User: The target is the Defence against restriction A C-terminal domain-containing protein from Streptococcus, possibly just one domain of it.

Target sequence: MASKVLIKNSKNGRQAWFGLPLYFGRLSHIGLTGSYDETIEIVDYEGSGFIGYGLFTVADLEQLNRQVEG

Starting minibinder: SEFSEEEKELLKELYKILEEGVKNKDKKLIEKAFEFLAKRKLYKLVKELQKKFRELVEKHFPDEEIKIEFYRIILRVALKNN

Computed backbone of the complex, before any changes:
């Protein structure tokens, strides 16, 4: 399972690595609100296995958190 | 960045499958391509195939909501195969 993700705020271009499971309040470090319907971009990941690159919502990250915790 | 000739040929075939899947909006075909690699734990190749998939999705679809639907295919495959 991937252990961290590189998330980009496409509006301001800021990006940072976040550990999984991800507490959505931390997204404010790159100017994101953390609201479930907010669009985010995953541009890379690290760890065993894989996750998807691309555009998602914050709600999609919740699904990933649940699997990491399971 | 360094792939064997066998890996390059496999990627070439999977790129054709992805292109067909994206053009025809065939989500099942896209899933099969990624599941083939995921079941074999070929995660280096999965990462490379995702780069091509992203290129195809961005090329064919300007609509953010449609793009998210395609990207969710890969997330679902990851969740099922971890």
């Amino acid at each position: 399972m991937a252990s961290k993700v590189l998330i980009k705020n496409s509006k301001n271009g800021r990006q940072a690595w976040f550990g999984l499971p991800l507490y959505f309040g931390r997204l404010s470090h790159i100017g994101l609100t953390g609201s479930y319907d907010e669009t985010i971009e995953i541009v890379d990941y690290e760890g065993s296995g894989f996750i998807g690159y691309g555009l998602f919502t914050v709600a999609d990250l919740e699904q990933l958190n649940r699997q990491v915790e399971g | 960045s360094e792939f064997s000739e066998e890996e390059k040929e496999l990627l070439k075939e999977l790129y054709k499958i992805l292109e067909e899947g994206v053009k025809n909006k065939d989500k099942k075909l896209i899933e099969k391509a990624f599941e083939f690699l995921a079941k074999r734990k070929l995660y280096k190749l999965v990462k490379e195939l995702q780069k091509k998939f992203r290129e195809l999705v961005e090329k064919h679809f300007p609509d953010e909501e449609i793009k998210i639907e395609f990207y969710r295919i890969i997330l679902r495959v990851a969740l099922k195969n971890n």

Reply: Every structure and binding effect discussed here is computed, and none has been measured.

User: The first mutant changes the binder's glutamate 64 to arginine, lysine 67 to glutamate and isoleucine 68 to leucine. On the target, Glu64 hydrogen-bonds to Thr39, Lys67 grazes Leu55, and Ile68 rests against Leu55 and Phe56. Would it bind better or worse than the starting design?

Reply: Far worse, by prediction, so the start remains the incumbent. Arg64 touches Thr39 without the hydrogen bond, Glu67 leans on Leu55, and Leu68 keeps the old partners. The two charge reversals or the altered shape at 68 could be responsible.

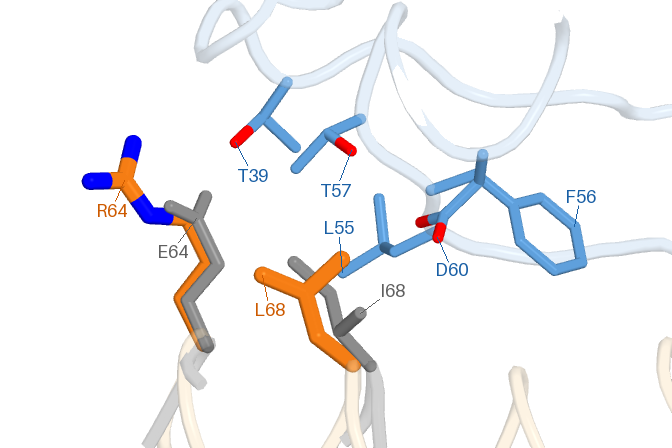
Isoleucine 68 to leucine and glutamate 64 to arginine near target Thr39, Leu55 and Phe56, with old side chains gray, new ones orange and target residues blue. These views use one predicted model apiece and draw its polar contacts as dashes; the text goes by what most predictions agree on, which may be fewer bonds.

User: Next come arginine 54 to tyrosine, alanine 78 to methionine and asparagine 82 to tryptophan. The originals form a salt bridge with target Glu41, touch Phe50 and touch Met1, respectively. Stronger or weaker?

Reply: Neither; it is predicted to be on par, and the incumbent stays. Tyr54 hydrogen-bonds to Glu41 and meets Gly54, Met78 adds Ile51 and Leu64, and Trp82 shifts to Gln67 and Val68. Binder Leu75 loses target Phe56, so gains and losses may cancel.

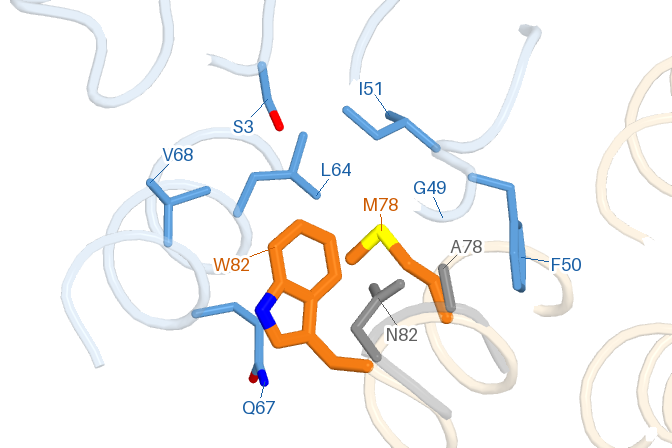
Asparagine 82 to tryptophan and alanine 78 to methionine near target Phe50, Ile51, Leu64, Gln67 and Val68.

User: Lys47 makes a salt bridge with target Asp44, hydrogen-bonds to the Tyr45 backbone, and lies against Tyr45 and Tyr53. Does lysine 47 to alanine sacrifice binding strength?

Reply: No, predicted strength is preserved, though the incumbent keeps its lysine. Ala47 only brushes Tyr53, and binder Gln50 loses its bond to the target's Ile51 backbone. The lysine's polar contacts may barely repay the cost of shedding water.

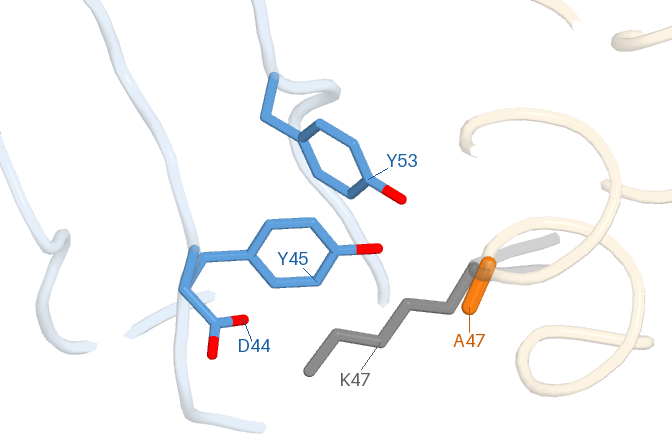
Lysine 47 to alanine beside target Asp44, Tyr45 and Tyr53.

User: Gln50 hydrogen-bonds to target Tyr45 and the backbone of Ile51 and Tyr53, and touches Gly52 and Tyr53. If a glutamine 50 to arginine mutant were built, would it beat the incumbent?

Reply: Probably not; it is predicted to fall far short. Arg50 retains only contact with Tyr53, and binder Lys47 loses its salt bridge and backbone bond. A long, charged side chain probably crowds this spot.

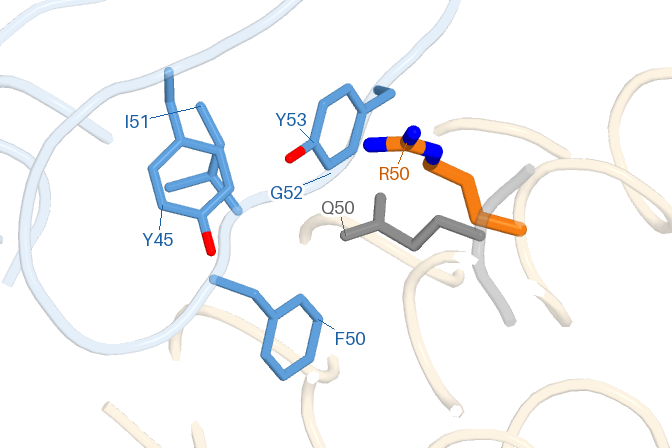
Glutamine 50 to arginine beside target Tyr45, Ile51, Gly52 and Tyr53.

User: Consider isoleucine 17 to valine, valine 46 to isoleucine and phenylalanine 53 to tyrosine. Only Val46 consistently touches the target, at Phe50. Would this bind better or worse?

Reply: Better, in the predictions, and it becomes the incumbent. Ile46 stays on Phe50, while Val17 and the binder's Tyr53 remain off the interface. Binder Tyr71 gains target Tyr53, and Asn82 gains Phe50. The helices may settle differently, but no one substitution can take the credit.

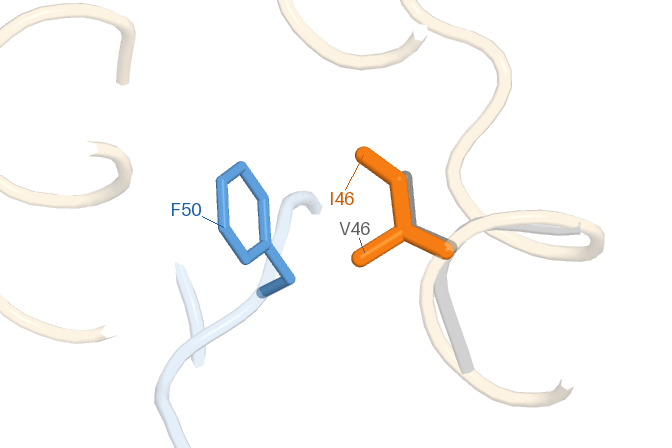
Valine 46 to isoleucine beside target Phe50.

User: Glu13, in the first helix, makes no lasting contact with the target. Is glutamate 13 to isoleucine stronger or weaker?

Reply: Neither; modelled binding is about level, so it isn't kept. Ile13 also stays clear of the target, which probably explains the indifference.

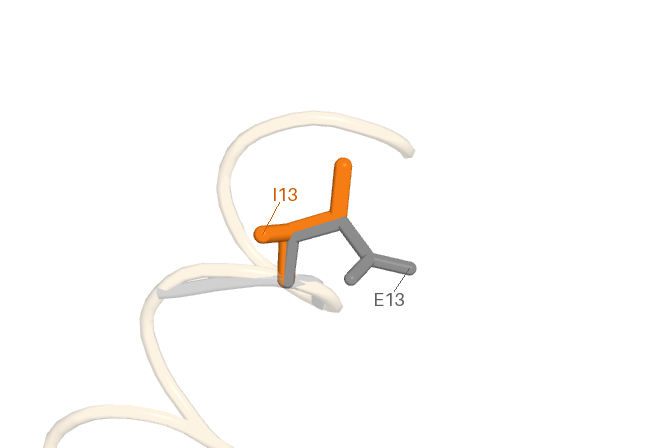
Glutamate 13 to isoleucine, with no target residue near enough to draw.

User: Ile68 sits against target Leu55 and Phe56, Ile74 against Phe50 and Gly52, and Ala78 against Phe50. Do isoleucine 68 to serine, isoleucine 74 to leucine and alanine 78 to serine together sacrifice strength?

Reply: Yes, a great deal of predicted strength goes. Ser68 scarcely reaches Leu55, Leu74 loses Phe50, and Ser78 puts a polar group against that ring. Hydrogen bonds to target Tyr45 and Thr39 also vanish. Thinner hydrophobic cover is the likely cause.

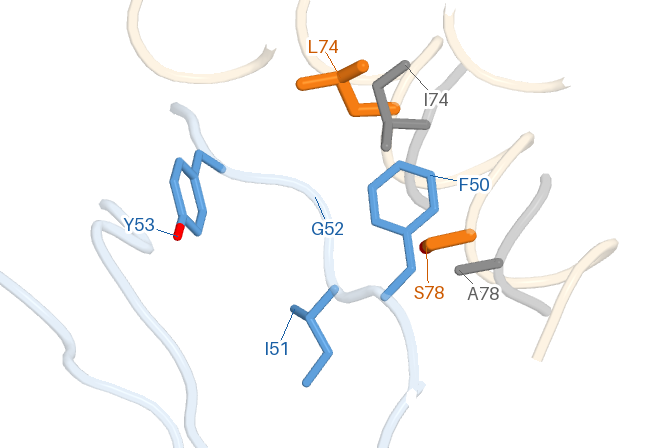
Alanine 78 to serine and isoleucine 74 to leucine near target Phe50, Ile51 and Gly52.

User: Glu64 bonds to target Thr39, and Leu75 now nestles against Phe56, Asp60 and Leu64. Would glutamate 64 to serine with leucine 75 to glutamine beat the incumbent?

Reply: Probably not; they are expected to be even, and the incumbent stands. Ser64 leaves Thr39 and just skims Leu55. Gln75 trades its packing for a hydrogen bond to the Gly52 backbone, which may offset the losses.

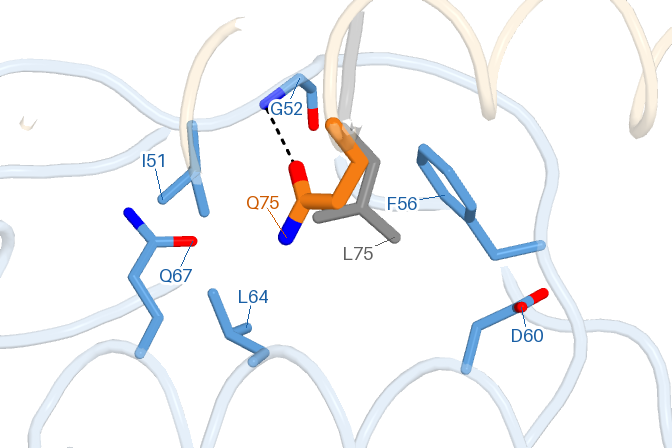
Leucine 75 to glutamine among target Gly52, Phe56, Asp60 and Leu64.

User: Lys47 still engages target Asp44, Tyr45 and Tyr53. Would lysine 47 to proline bind better or worse?

Reply: Much worse, by prediction. Pro47 has only a backbone hydrogen bond to Tyr53, while binder Tyr71 loses that residue and Leu75 loses Asp60. Since alanine is tolerated here, proline probably does its harm by distorting the third helix.

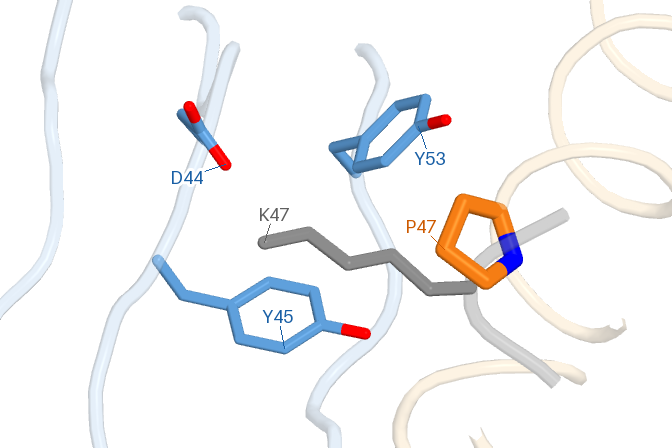
Lysine 47 to proline beside target Asp44, Tyr45 and Tyr53.

User: Tyr71 lies along the target from Tyr53 to Phe56, and Ile74 touches Phe50 and Gly52. Is tyrosine 71 to phenylalanine with isoleucine 74 to valine stronger or weaker?

Reply: Stronger, as modelled, making it the new incumbent. Phe71 keeps Gly54, Leu55 and Phe56 but lets go of Tyr53. Val74 holds both partners, and binder Arg72 gains target Phe56. Dropping a hydroxyl and trimming a side chain may give a closer hydrophobic fit, though either could be responsible.

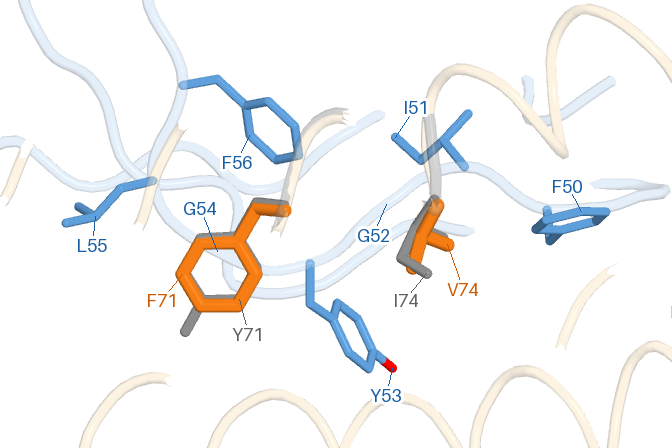
Tyrosine 71 to phenylalanine and isoleucine 74 to valine along target Phe50 to Phe56.

User: Ile46 touches target Phe50. Does reverting isoleucine 46 to valine sacrifice strength?

Reply: No, predicted strength holds, though Ile46 is retained. Valine reaches Phe50 too, so either branched side chain seems sufficient. This hints that the earlier gain owed more to positions 17 or 53.

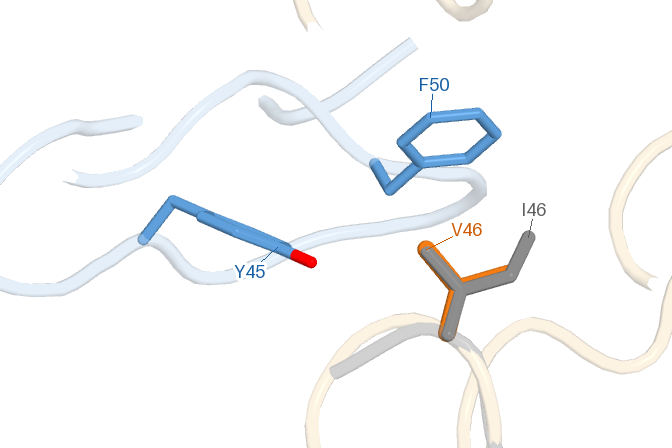
Isoleucine 46 to valine near target Tyr45 and Phe50.

User: Tyr43 covers target Gly49 and Phe50, and Phe71 covers Gly54, Leu55 and Phe56. Would tyrosine 43 to histidine with phenylalanine 71 to methionine beat the incumbent?

Reply: Probably not; the prediction leaves it far behind. Both new residues keep the same partners, so the contacts alone don't explain it. Broad aromatic rings may cover these patches better than a small polar ring or a flexible chain.

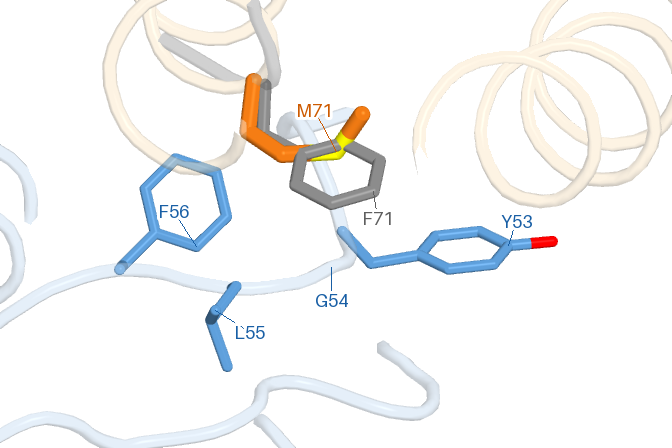
Phenylalanine 71 to methionine beside target Gly54, Leu55 and Phe56.

User: Lys67 now rests on target Leu55. Would lysine 67 to histidine bind better or worse?

Reply: Far worse, according to the predictions. His67 hardly reaches Leu55, binder Glu64 leaves target Thr39, and Val74 leaves Phe50. Lysine's long aliphatic stem may help seat the fourth helix in a way a short ring cannot.

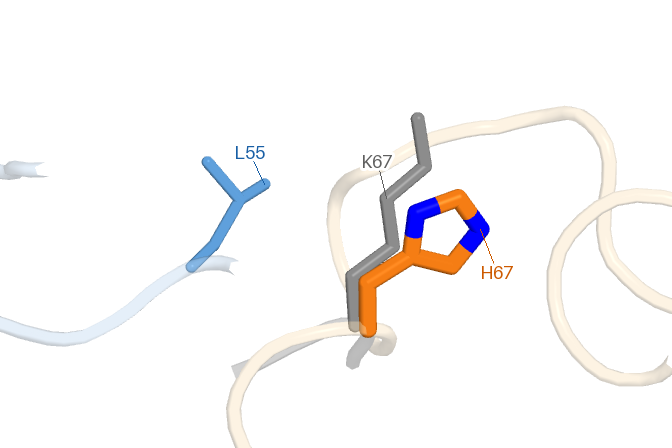
Lysine 67 to histidine beside target Leu55.

User: Arg72 lies against target Phe56 and forms a salt bridge with Asp60. Is arginine 72 to alanine stronger or weaker?

Reply: Much weaker, as computed. Ala72 merely grazes Phe56 and cannot pair with Asp60. Unlike the salt bridge from Lys47, this one appears important, perhaps because arginine supplies packing along with charge.

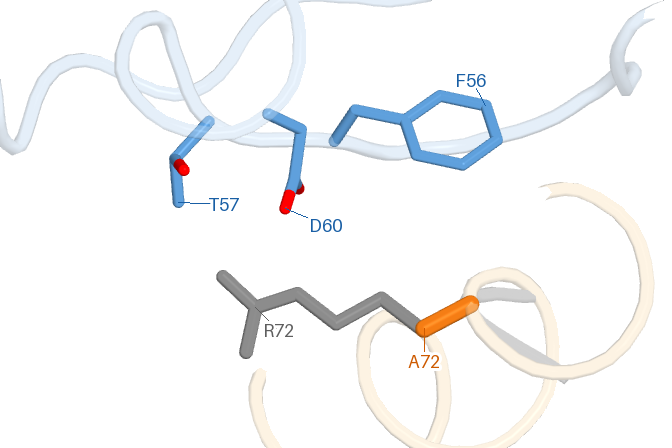
Arginine 72 to alanine near target Phe56, Thr57 and Asp60.

User: Lys47 pairs with target Asp44 and touches Tyr45 and Tyr53, while Arg72 pairs with Asp60. Does lysine 47 to methionine with arginine 72 to alanine sacrifice strength?

Reply: Yes, the predicted loss is large. Both salt bridges go, Met47 only skims the tyrosines, and Ala72 skims Phe56. Removing Arg72 is very costly by itself, so it could explain this; methionine offers no evident rescue.

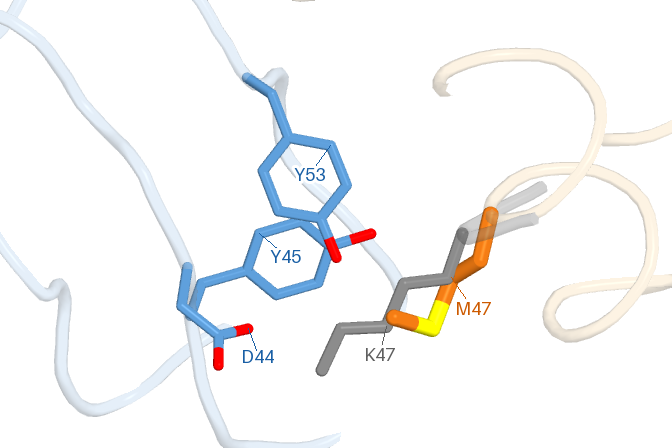
Lysine 47 to methionine beside target Asp44, Tyr45 and Tyr53.

User: Leu75 contacts target Phe56, Asp60 and Leu64. Would leucine 75 to phenylalanine beat the incumbent?

Reply: Probably not; predictions put them level, so leucine stays. Phe75 meets the same residues, while binder Arg72 loses some packing with Asp60. The site seems to accept extra bulk without rewarding it.

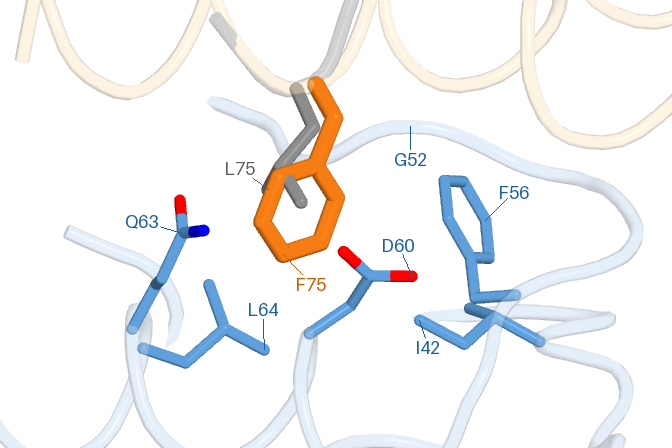
Leucine 75 to phenylalanine among target Phe56, Asp60 and Leu64.

User: Gln50 has its hydrogen bonds to target Tyr45 and the Ile51 and Tyr53 backbone. Would glutamine 50 to serine bind better or worse?

Reply: Better, by prediction, and it takes over as incumbent. Ser50 gives up those bonds and simply touches target Tyr53, which binder Lys51 and Phe71 now also reach. Arg72 loses Phe56 and Val74 loses Gly52. Given arginine's poor showing at 50, a small residue probably lets the helices close around that tyrosine.

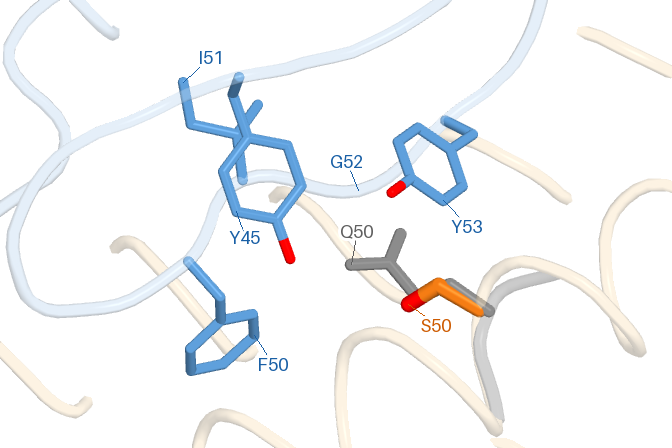
Glutamine 50 to serine beside target Tyr45, Ile51, Gly52 and Tyr53.

User: Arg54 now leans on target Tyr53, and Val77 on Phe50. Is arginine 54 to isoleucine with valine 77 to glutamate stronger or weaker?

Reply: Weaker, as modelled. Each keeps its partner, but binder Phe71 loses Tyr53. A carboxylate against hydrophobic Phe50 is a plausible cause, although Ile54 may contribute.

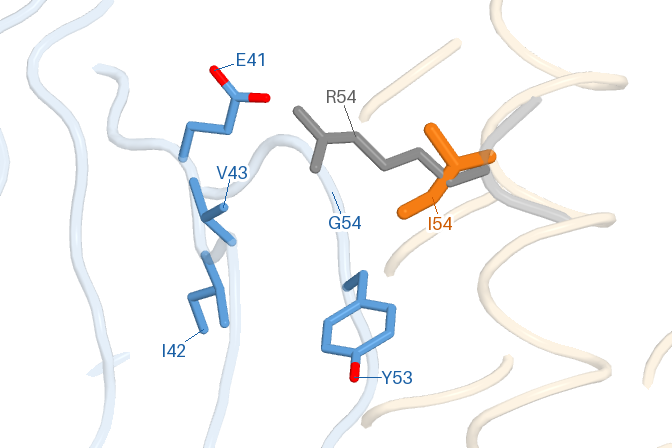
Arginine 54 to isoleucine near target Glu41, Tyr53 and Gly54.

User: Which design comes out best, and what does this target want?

Reply: The Ser50 mutant is best, with a confidently modelled interface and far better predicted binding than the start. It carries isoleucine 17 to valine, valine 46 to isoleucine, glutamine 50 to serine, phenylalanine 53 to tyrosine, tyrosine 71 to phenylalanine and isoleucine 74 to valine.

Final sequence: SEFSEEEKELLKELYKVLEEGVKNKDKKLIEKAFEFLAKRKLYKLIKELSKKYRELVEKHFPDEEIKIEFFRIVLRVALKNN

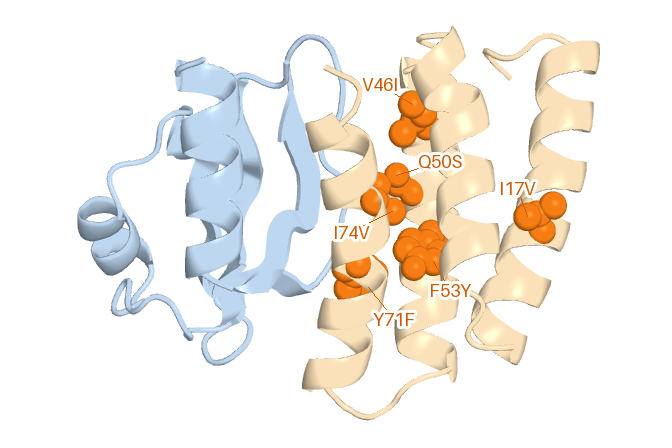
The final complex, with the target pale blue, the binder pale orange and side chains that differ from the start as orange spheres.

The predictions favor hydrophobic cover over the target's Phe50 to Phe56 stretch, supplied mainly by the binder's third and fourth helices. Target Phe50 is surrounded by binder Ala38, Tyr43, isoleucine or valine at 46, Val74, Val77 and Ala78. Target Leu55 and Phe56 suit Ile68 and an aromatic Phe71, with Lys67 alongside Leu55. Arginine is favored at 72, facing target Asp60, and a small serine at 50, beside target Tyr53. Positions 47 and 75 are more forgiving.

They disfavor proline at 47, arginine at 50, histidine at 67 and alanine at 72. Less certainly, because the substitutions come in groups, they argue against reversing the charges at 64 and 67, putting polar residues at 68, 77 or 78, and giving up the large rings at 43 and 71.